Researcher: The target is a C40 family peptidase from Enterobacterales: MSKFYSKWKGVKYKWGGTSMAGIDCSAFTREAFKKLHISLPRTTTEQIKHGTEVQKSNLKIGDLVFFKTTPQQRHVGIYVGNGKFMHASSSKGVTISSLDNPYWVEHYELSKRITS

The starting binder is a nanobody: QVQLQESGGGLVQAGGSLRLSCAASGGTSSLVAMAWFRQAPGKAREFAAGILNVFDVGDYEDSVKGRFTISRDNAKNTMYLQMNSLKPEDTAVYYCAAARRFSGGLLWRPGVFDYWGKGTQVTVSS

The two are predicted to dock like this:
């Protein structure tokens, strides 16, 4: 049996990538939401406009979490519970990271709840 | 029409283990979430454990966290609940439930689930 994360884990980051050969952060969230039968926009700039903003303290599984990794670059992941999010990391590929990690705390922007 | 069939319930001594199965049939490709609910005598049906088809990690009610593990076998369209370190308070009818649509923030309330099994009895003796 293949689970979504197990299938994608370790796939390398590729800016503009959309496949198992390399994928970027917003393409990865789109792939995950396809499994939920929800079509997300391609880019972080459009994804952040979707849904309803939620406070970090009220995150639930499936919420999108956004970060400003630089003033010009936005990153996105999917909250998976217990303070953790699933994302395509530019340094580690597809992985699960902690929202309590100082880097992600420093760069946190906002979170969005997507409804079908 | 999706149909859900639970199995694996029974009588077990405290400290023991059981594995519940929920076989899903009919239009199952539309399912995005599955969960186990339980109902003890005289109590409301309550969430025990849930899983989204996209995640490897289940979500759990606090009283079962660390003791129960939810999993799926997509090839068999079957969800499992591994129940370890069972306690008398785990005695209940366990229901499998499934949902067709993602409800943002995925509230594990009975009302968000479209399909239900008939339930399987789990009895934990002291």
């Amino acid at each position: 049996m293949s689970k979504f994360y197990s299938k994608w884990k370790g796939v390398k980051y590729k800016w503009g990538g959309t496949s198992m050969a390399g994928i970027d952060c917003s393409a990865f969230t789109r792939e995950a939401f396809k499994k939920l039968h929800i079509s997300l926009p391609r880019t972080t700039t459009e994804q952040i406009k979707h849904g309803t903003e939620v406070q970090k303290s009220n995150l639930k599984i499936g919420d999108l979490v956004f970060f400003k990794t630089t003033p010009q670059q936005r990153h996105v992941g999917i909250y998976v519970g217990n303070g953790k999010f699933m994302h395509a990391s530019s340094s580690k590929g597809v992985t699960i990271s902690s929202l309590d990690n100082p880097y992600w705390v420093e760069h946190y922007e906002l979170s969005k709840r997507i409804t079908s | 029409q999706v149909q859900l069939q639970e199995s694996g319930g029974g009588l077990v001594q405290a400290g023991g283990s059981l594995r519940l199965s929920c076989a899903a049939s009919g239009g199952t490709s539309s399912l995005v979430a599955m969960a186990w609910f339980r109902q003890a005598p005289g109590k409301a049906r309550e969430f025990a454990a849930g899983i989204l088809n996209v995640f490897d990690v289940g979500d759990y009610e606090d009283s079962v966290k660390g003791r129960f593990t939810i999993s799926r076998d997509n090839a068999k369209n079957t969800m499992y609940l591994q129940m370890n370190s069972l306690k008398p308070e785990d005695t209940a009818v366990y229901y499998c439930a499934a949902a067709r649509r993602f409800s943002g923030g995925l509230l594990w309330r009975p009302g968000v689930f479209d399909y239900w099994g008939k339930g399987t009895q789990v009895t934990v003796s002291s």

How does it sit?

Modeller: Every structure and outcome here is a model's prediction, plausible but untested, and residues are numbered sequentially along each chain. The binder's CDR2 makes most of the contacts. Val54 lies against the target's helical Phe4, Ala32, Lys35 and Leu36, while Phe55 covers a hydrophobic patch of Ile61, Gly62, Ile78, Val80 and Met86. Asn53 hydrogen-bonds to the target's Lys35 backbone. From CDR3, Phe102 meets the target's Leu36 and Ile38, and Leu107 its Lys60.

Researcher: What does V32I+L106M do? The binder's Val32, in CDR1, rests on the target's Leu36 and His37, while Leu106 in CDR3 has no lasting contact.

Modeller: The mutant scores level with the start, which remains the running best. Ile32 keeps Leu36 but loses His37, and Met106 finds no partner. The extra methyl at 32 seems to fit without adding anything useful.

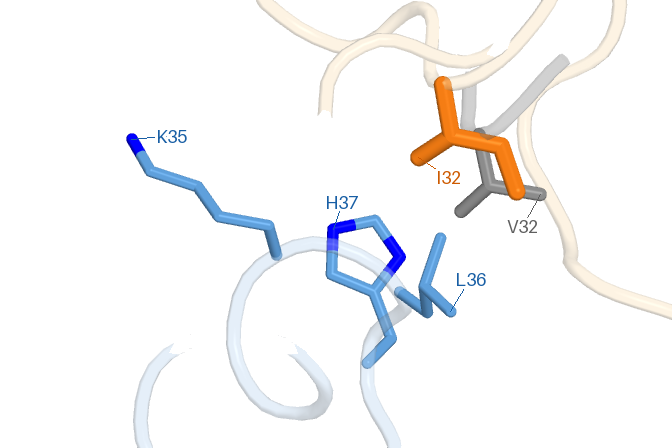
V32I beside the target's Lys35, Leu36 and His37, with the old side chain gray, the new one orange and target residues blue. The close-ups each come from a single predicted structure, whose polar contacts are dashed; the discussion ignores those that don't recur across predictions.

Researcher: And G104W+G105Y? In CDR3, Gly104 grazes the target's Arg113, Ile114 and Thr115, and Gly105 its Lys60 and Arg113.

Modeller: The predicted effect is strongly negative, and no reliable pose emerges. Glycines let a loop turn tightly and approach closely, so two aromatics may crowd the target or distort the loop.

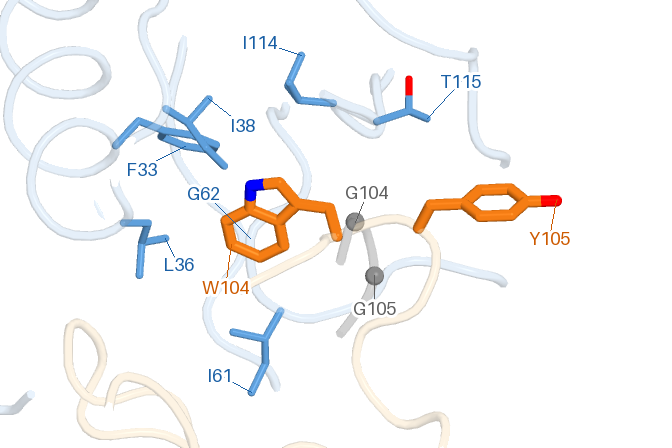
G104W+G105Y with the target's Leu36, Ile61, Ile114 and Thr115.

Researcher: What about L52Y+V54I in CDR2? Leu52 brushes the target's Leu36 and Ile61, and Val54 lies against its helical residues.

Modeller: The score is essentially unchanged, so neither swap is kept. Tyr52 settles on Ile61, and Ile54 keeps all of valine's partners. Both sites apparently accept these larger, mostly hydrophobic side chains.

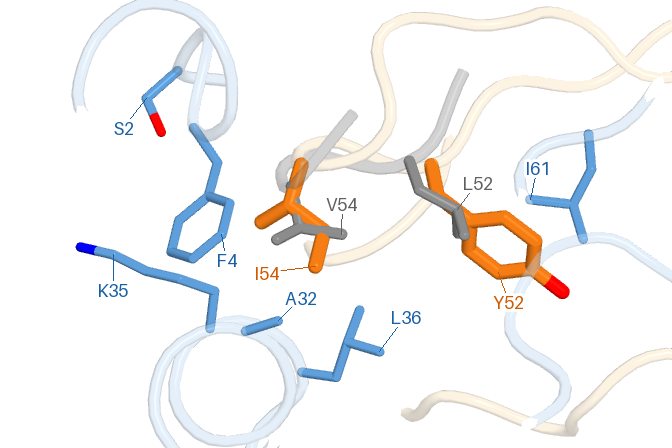
V54I and L52Y with the target's Phe4, Lys35, Leu36 and Ile61.

Researcher: Take D56H+F102D. Asp56 in CDR2 touches the target's Tyr5, and Phe102 covers its Leu36 and Ile38.

Modeller: The mutant scores far below the running best, with no dependable placement. Trading a ring for a charge against hydrophobic residues is the likelier cause, though His56 could contribute.

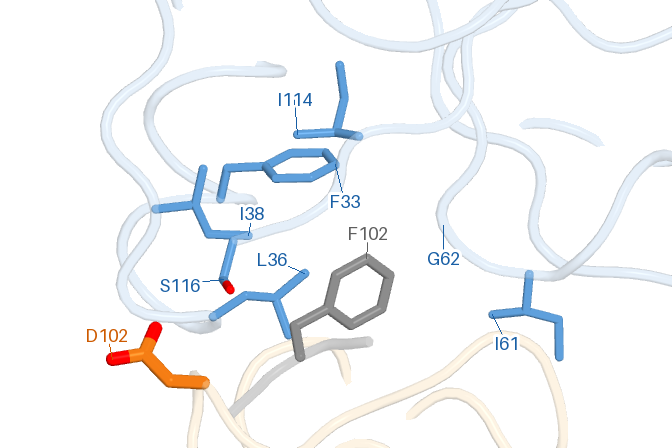
F102D laid onto the earlier design's pose, near the target's Phe33, Leu36 and Ile38.

Researcher: How about L52Y+D59V+G104W? Leu52 and Gly104 touch the target lightly, and Asp59 in CDR2 leans on its Ile61.

Modeller: This is predicted to destabilize the complex greatly, leaving the pose uncertain. Tyr52 is tolerated alongside Ile54, whereas Trp104 now appears in two heavy losses. That suggests crowding at 104, without clearing Val59.

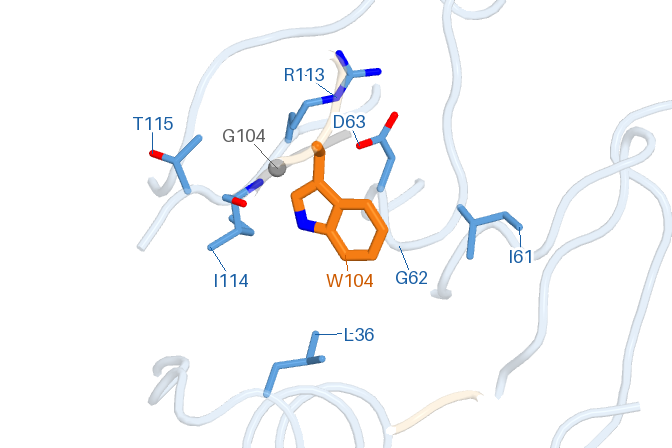
G104W near the target's Arg113, Ile114 and Thr115.

Researcher: And D56E+D59Y+R101K? The aspartates touch the target's Tyr5 and Ile61 respectively, and Arg101 in CDR3 has no regular partner.

Modeller: The modelled interface deteriorates sharply, and the binder has no trustworthy position. Two swaps preserve charge, so bulky Tyr59 is the natural suspect, but it isn't isolated.

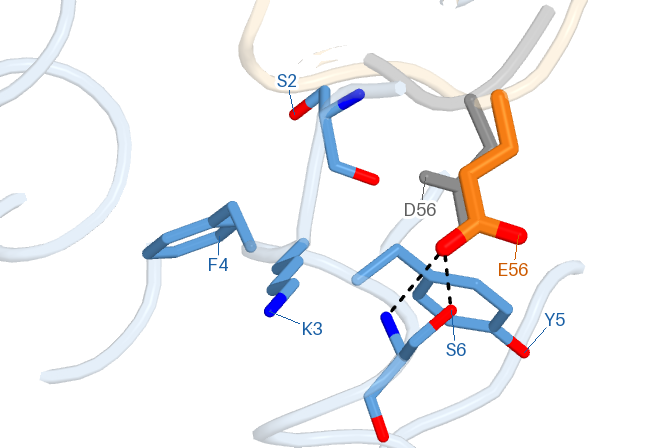
D56E beside the target's Ser2, Phe4 and Tyr5.

Researcher: What of A99S+L107R in CDR3? Ala99 makes no stable contact, and Leu107 rests against the target's Lys60.

Modeller: The modelled interface improves, making this the running best. Arg107 hydrogen-bonds to the target's Ile61 backbone and forms a salt bridge with its Asp63, despite the like charge of its Arg113 nearby. Ser99 stays out of contact, so the gain probably comes from arginine reaching polar groups that leucine cannot bond with.

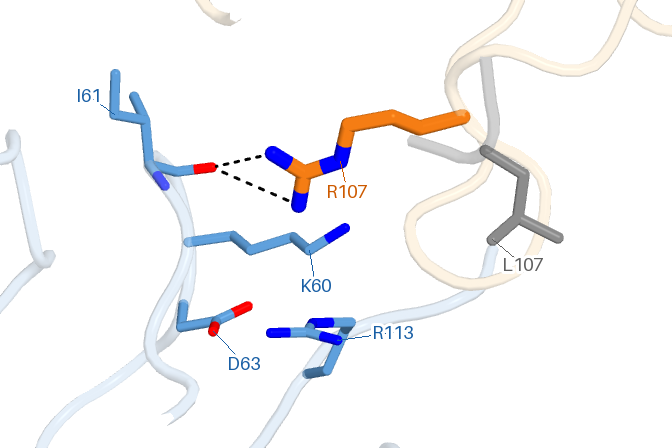
L107R, with the old binder laid onto the new pose, by the target's Lys60, Ile61, Asp63 and Arg113.

Researcher: From there, V54Q+G105H? Val54 contacts the target's Phe4, Lys35 and Leu36, with a backbone hydrogen bond to its Ser2. Gly105 skims its Arg113 and Thr115.

Modeller: The predicted effect is heavily negative, with no convincing pose. Glutamine brings a polar amide to a greasy site, and histidine again replaces a loop glycine with a ring. Either could be responsible.

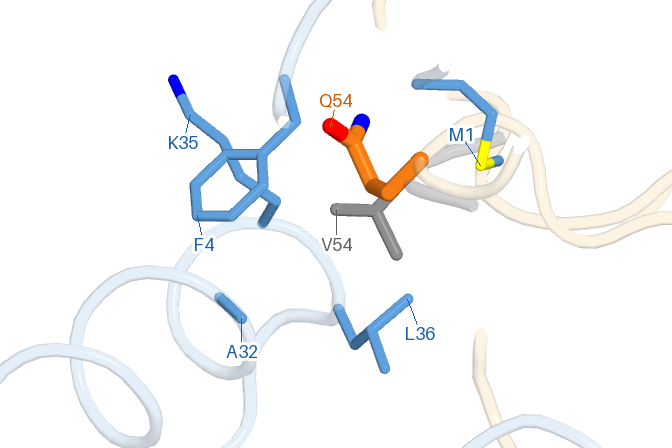
V54Q among the target's Phe4, Ala32, Lys35 and Leu36.

Researcher: What happens with T28V+N53I+F102Y? In the running best, neither Thr28 in CDR1 nor Asn53 holds a contact, and Phe102 sits on the target's Leu36 and Ile38.

Modeller: It scores above the running best, and all three swaps carry forward. Tyr102 preserves the ring's packing, while Val28 and Ile53 have no steady partners. The binder's Leu52 now meets Ile61, and its Phe55 meets Val80. CDR2 may be better seated, but no single swap can take the credit.

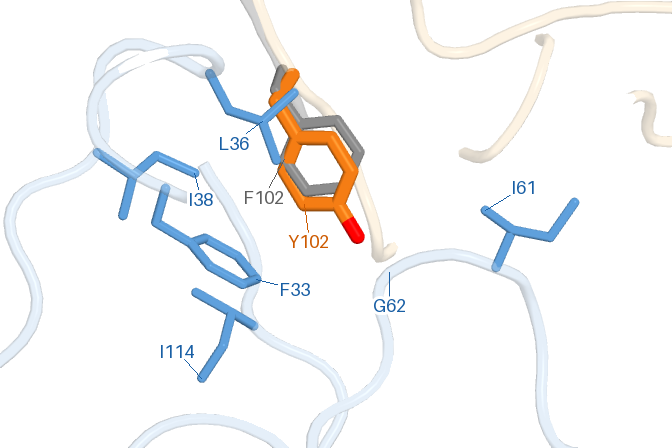
F102Y with the target's Phe33, Leu36 and Ile38.

Researcher: And S30T+D59N? Ser30 in CDR1 just reaches the target's His37, and Asp59 now only grazes its Lys60.

Modeller: These modest swaps score far below the running best. Thr30 gains a backbone hydrogen bond to His37, but the binder's Arg100 loses its own, and Asn59 only brushes Ile61. Removing a negative charge near Lys60 may matter, though the contacts hardly explain so large a drop.

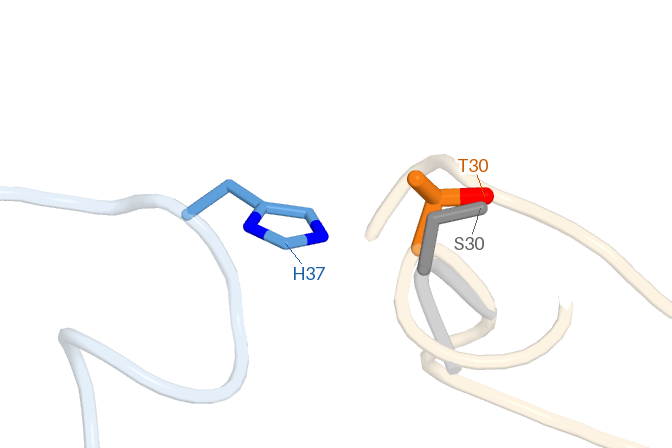
S30T next to the target's His37.

Researcher: How does S30K+G58F fare? Ser30 lightly touches the target's His37, and Gly58 in CDR2 its Ile61.

Modeller: The modelled interface deteriorates badly. Lys30 makes a backbone hydrogen bond to His37, but Phe58 finds no partner. The binder's Leu52 and Phe55 both leave Ile61, and Val54 loses its bond to Ser2. Replacing the glycine may have reshaped CDR2.

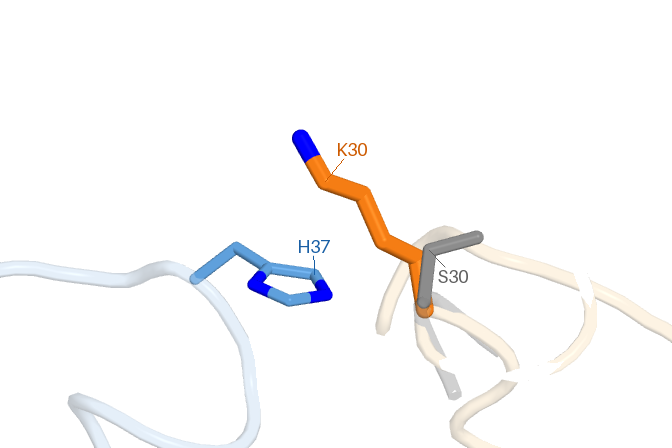
S30K next to the target's His37.

Researcher: What about S103R+F113Q? Neither of these CDR3 residues is in steady contact with the target.

Modeller: The pair is predicted to stabilize the complex and becomes the running best. Arg103 only skims the target's Thr115 and Ser116, and the binder's Gln113 has no partner. Those contacts don't explain the gain.

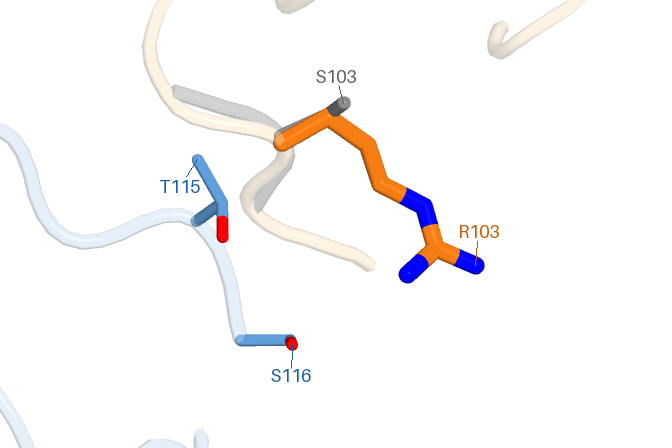
S103R near the target's Thr115 and Ser116.

Researcher: And S30A+L52M? Ser30 still grazes the target's His37, and Leu52 rests on its Ile61.

Modeller: The predicted effect is negative, so both are dropped. Ala30 touches His37 much as serine does, while Met52 trades Ile61 for Leu36. Losing that hold on Ile61 may be the cost, although Ser30's hydroxyl goes too.

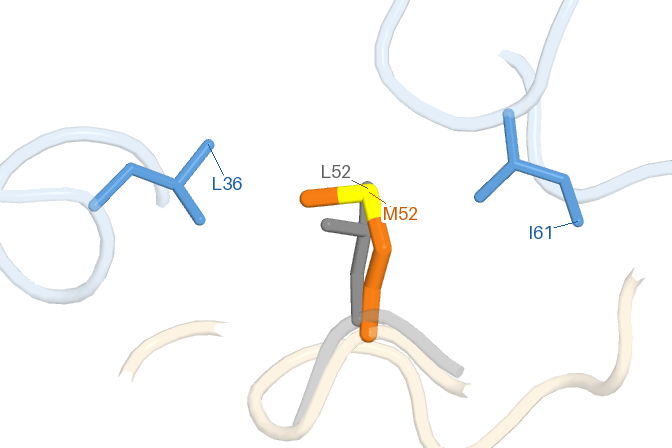
L52M with the target's Leu36 and Ile61.

Researcher: Consider F55Y+R107I. Phe55 covers the target's Ile61, Gly62, Ile78 and Val80, and Arg107 bonds to its Ile61 backbone, near its Arg113.

Modeller: This mutant falls far below the running best in score. Tyr55 shifts to Phe4, Ala32, Leu36 and Met86, hydrogen-bonding to the Ala32 backbone. The binder's Val54 loses Ser2 and Leu36, and Ile107 makes no lasting contact. The hydroxyl may pull the ring off its patch just as arginine's polar anchor disappears.

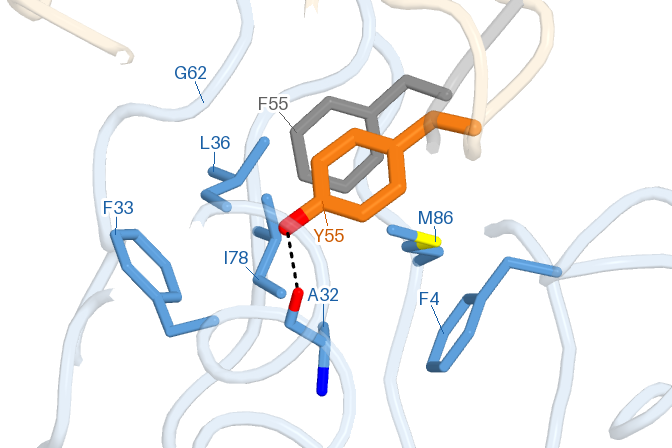
F55Y among the target's Phe4, Ala32, Leu36 and Met86.

Researcher: And V32M+R103S? Val32 lies on the target's Leu36 and His37, and Arg103 brushes its Thr115 and Ser116.

Modeller: It is predicted to destabilize the complex severely, with no credible pose. Earlier designs dock with Ser103, so suspicion falls on Met32. Its longer, unbranched chain may not fit where valine and isoleucine do.

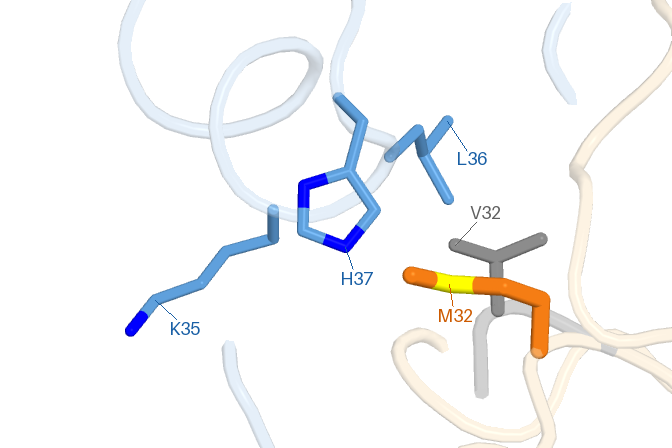
V32M beside the target's Lys35, Leu36 and His37.

Researcher: Which design is best overall?

Modeller: The one carrying T28V+N53I+A99S+F102Y+S103R+L107R+F113Q, which scores far above the start and has a confidently predicted interface: QVQLQESGGGLVQAGGSLRLSCAASGGVSSLVAMAWFRQAPGKAREFAAGILIVFDVGDYEDSVKGRFTISRDNAKNTMYLQMNSLKPEDTAVYYCAASRRYRGGLRWRPGVQDYWGKGTQVTVSS

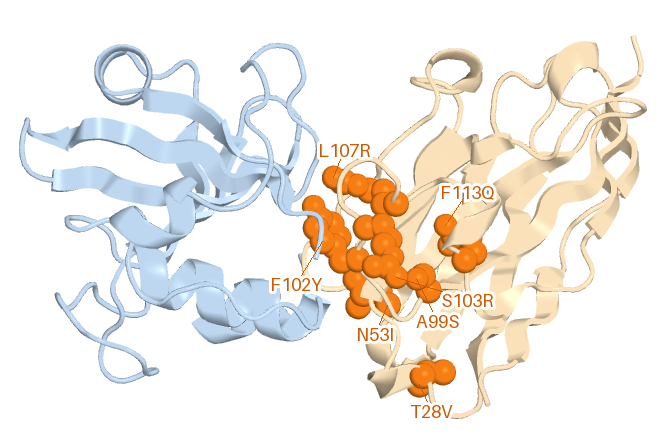
The final complex, with the target pale blue, the binder pale orange and side chains that differ from the start as orange spheres.

Researcher: So what does this target want from a binder?

Modeller: The predictions favor hydrophobic cover around the target's Leu36 and Ile61. On the binder, that means valine or isoleucine at 32 and 54 against Leu36, and phenylalanine at 55 over Ile61, Gly62, Ile78 and Val80. Leu52 and Val57 add packing on Ile61, and an aromatic at 102, tyrosine in the best design, covers Leu36 and Ile38.

Hydrogen bonds support that core, from the binder's Val54 backbone to Ser2 and its Arg100 backbone to His37. At 107 the predictions favor arginine, which reaches the target's Ile61 backbone, although its salt bridge to Asp63 does not persist in the final model.

They disfavor rings in place of the binder's glycines at 58, 104 and 105, glutamine at 54, aspartate at 102, tyrosine at 55 and methionine at 32 or 52. Every mutant that replaces its Ser30 or Asp59 also scores lower. Since the swaps all come in groups, each of these preferences remains an inference.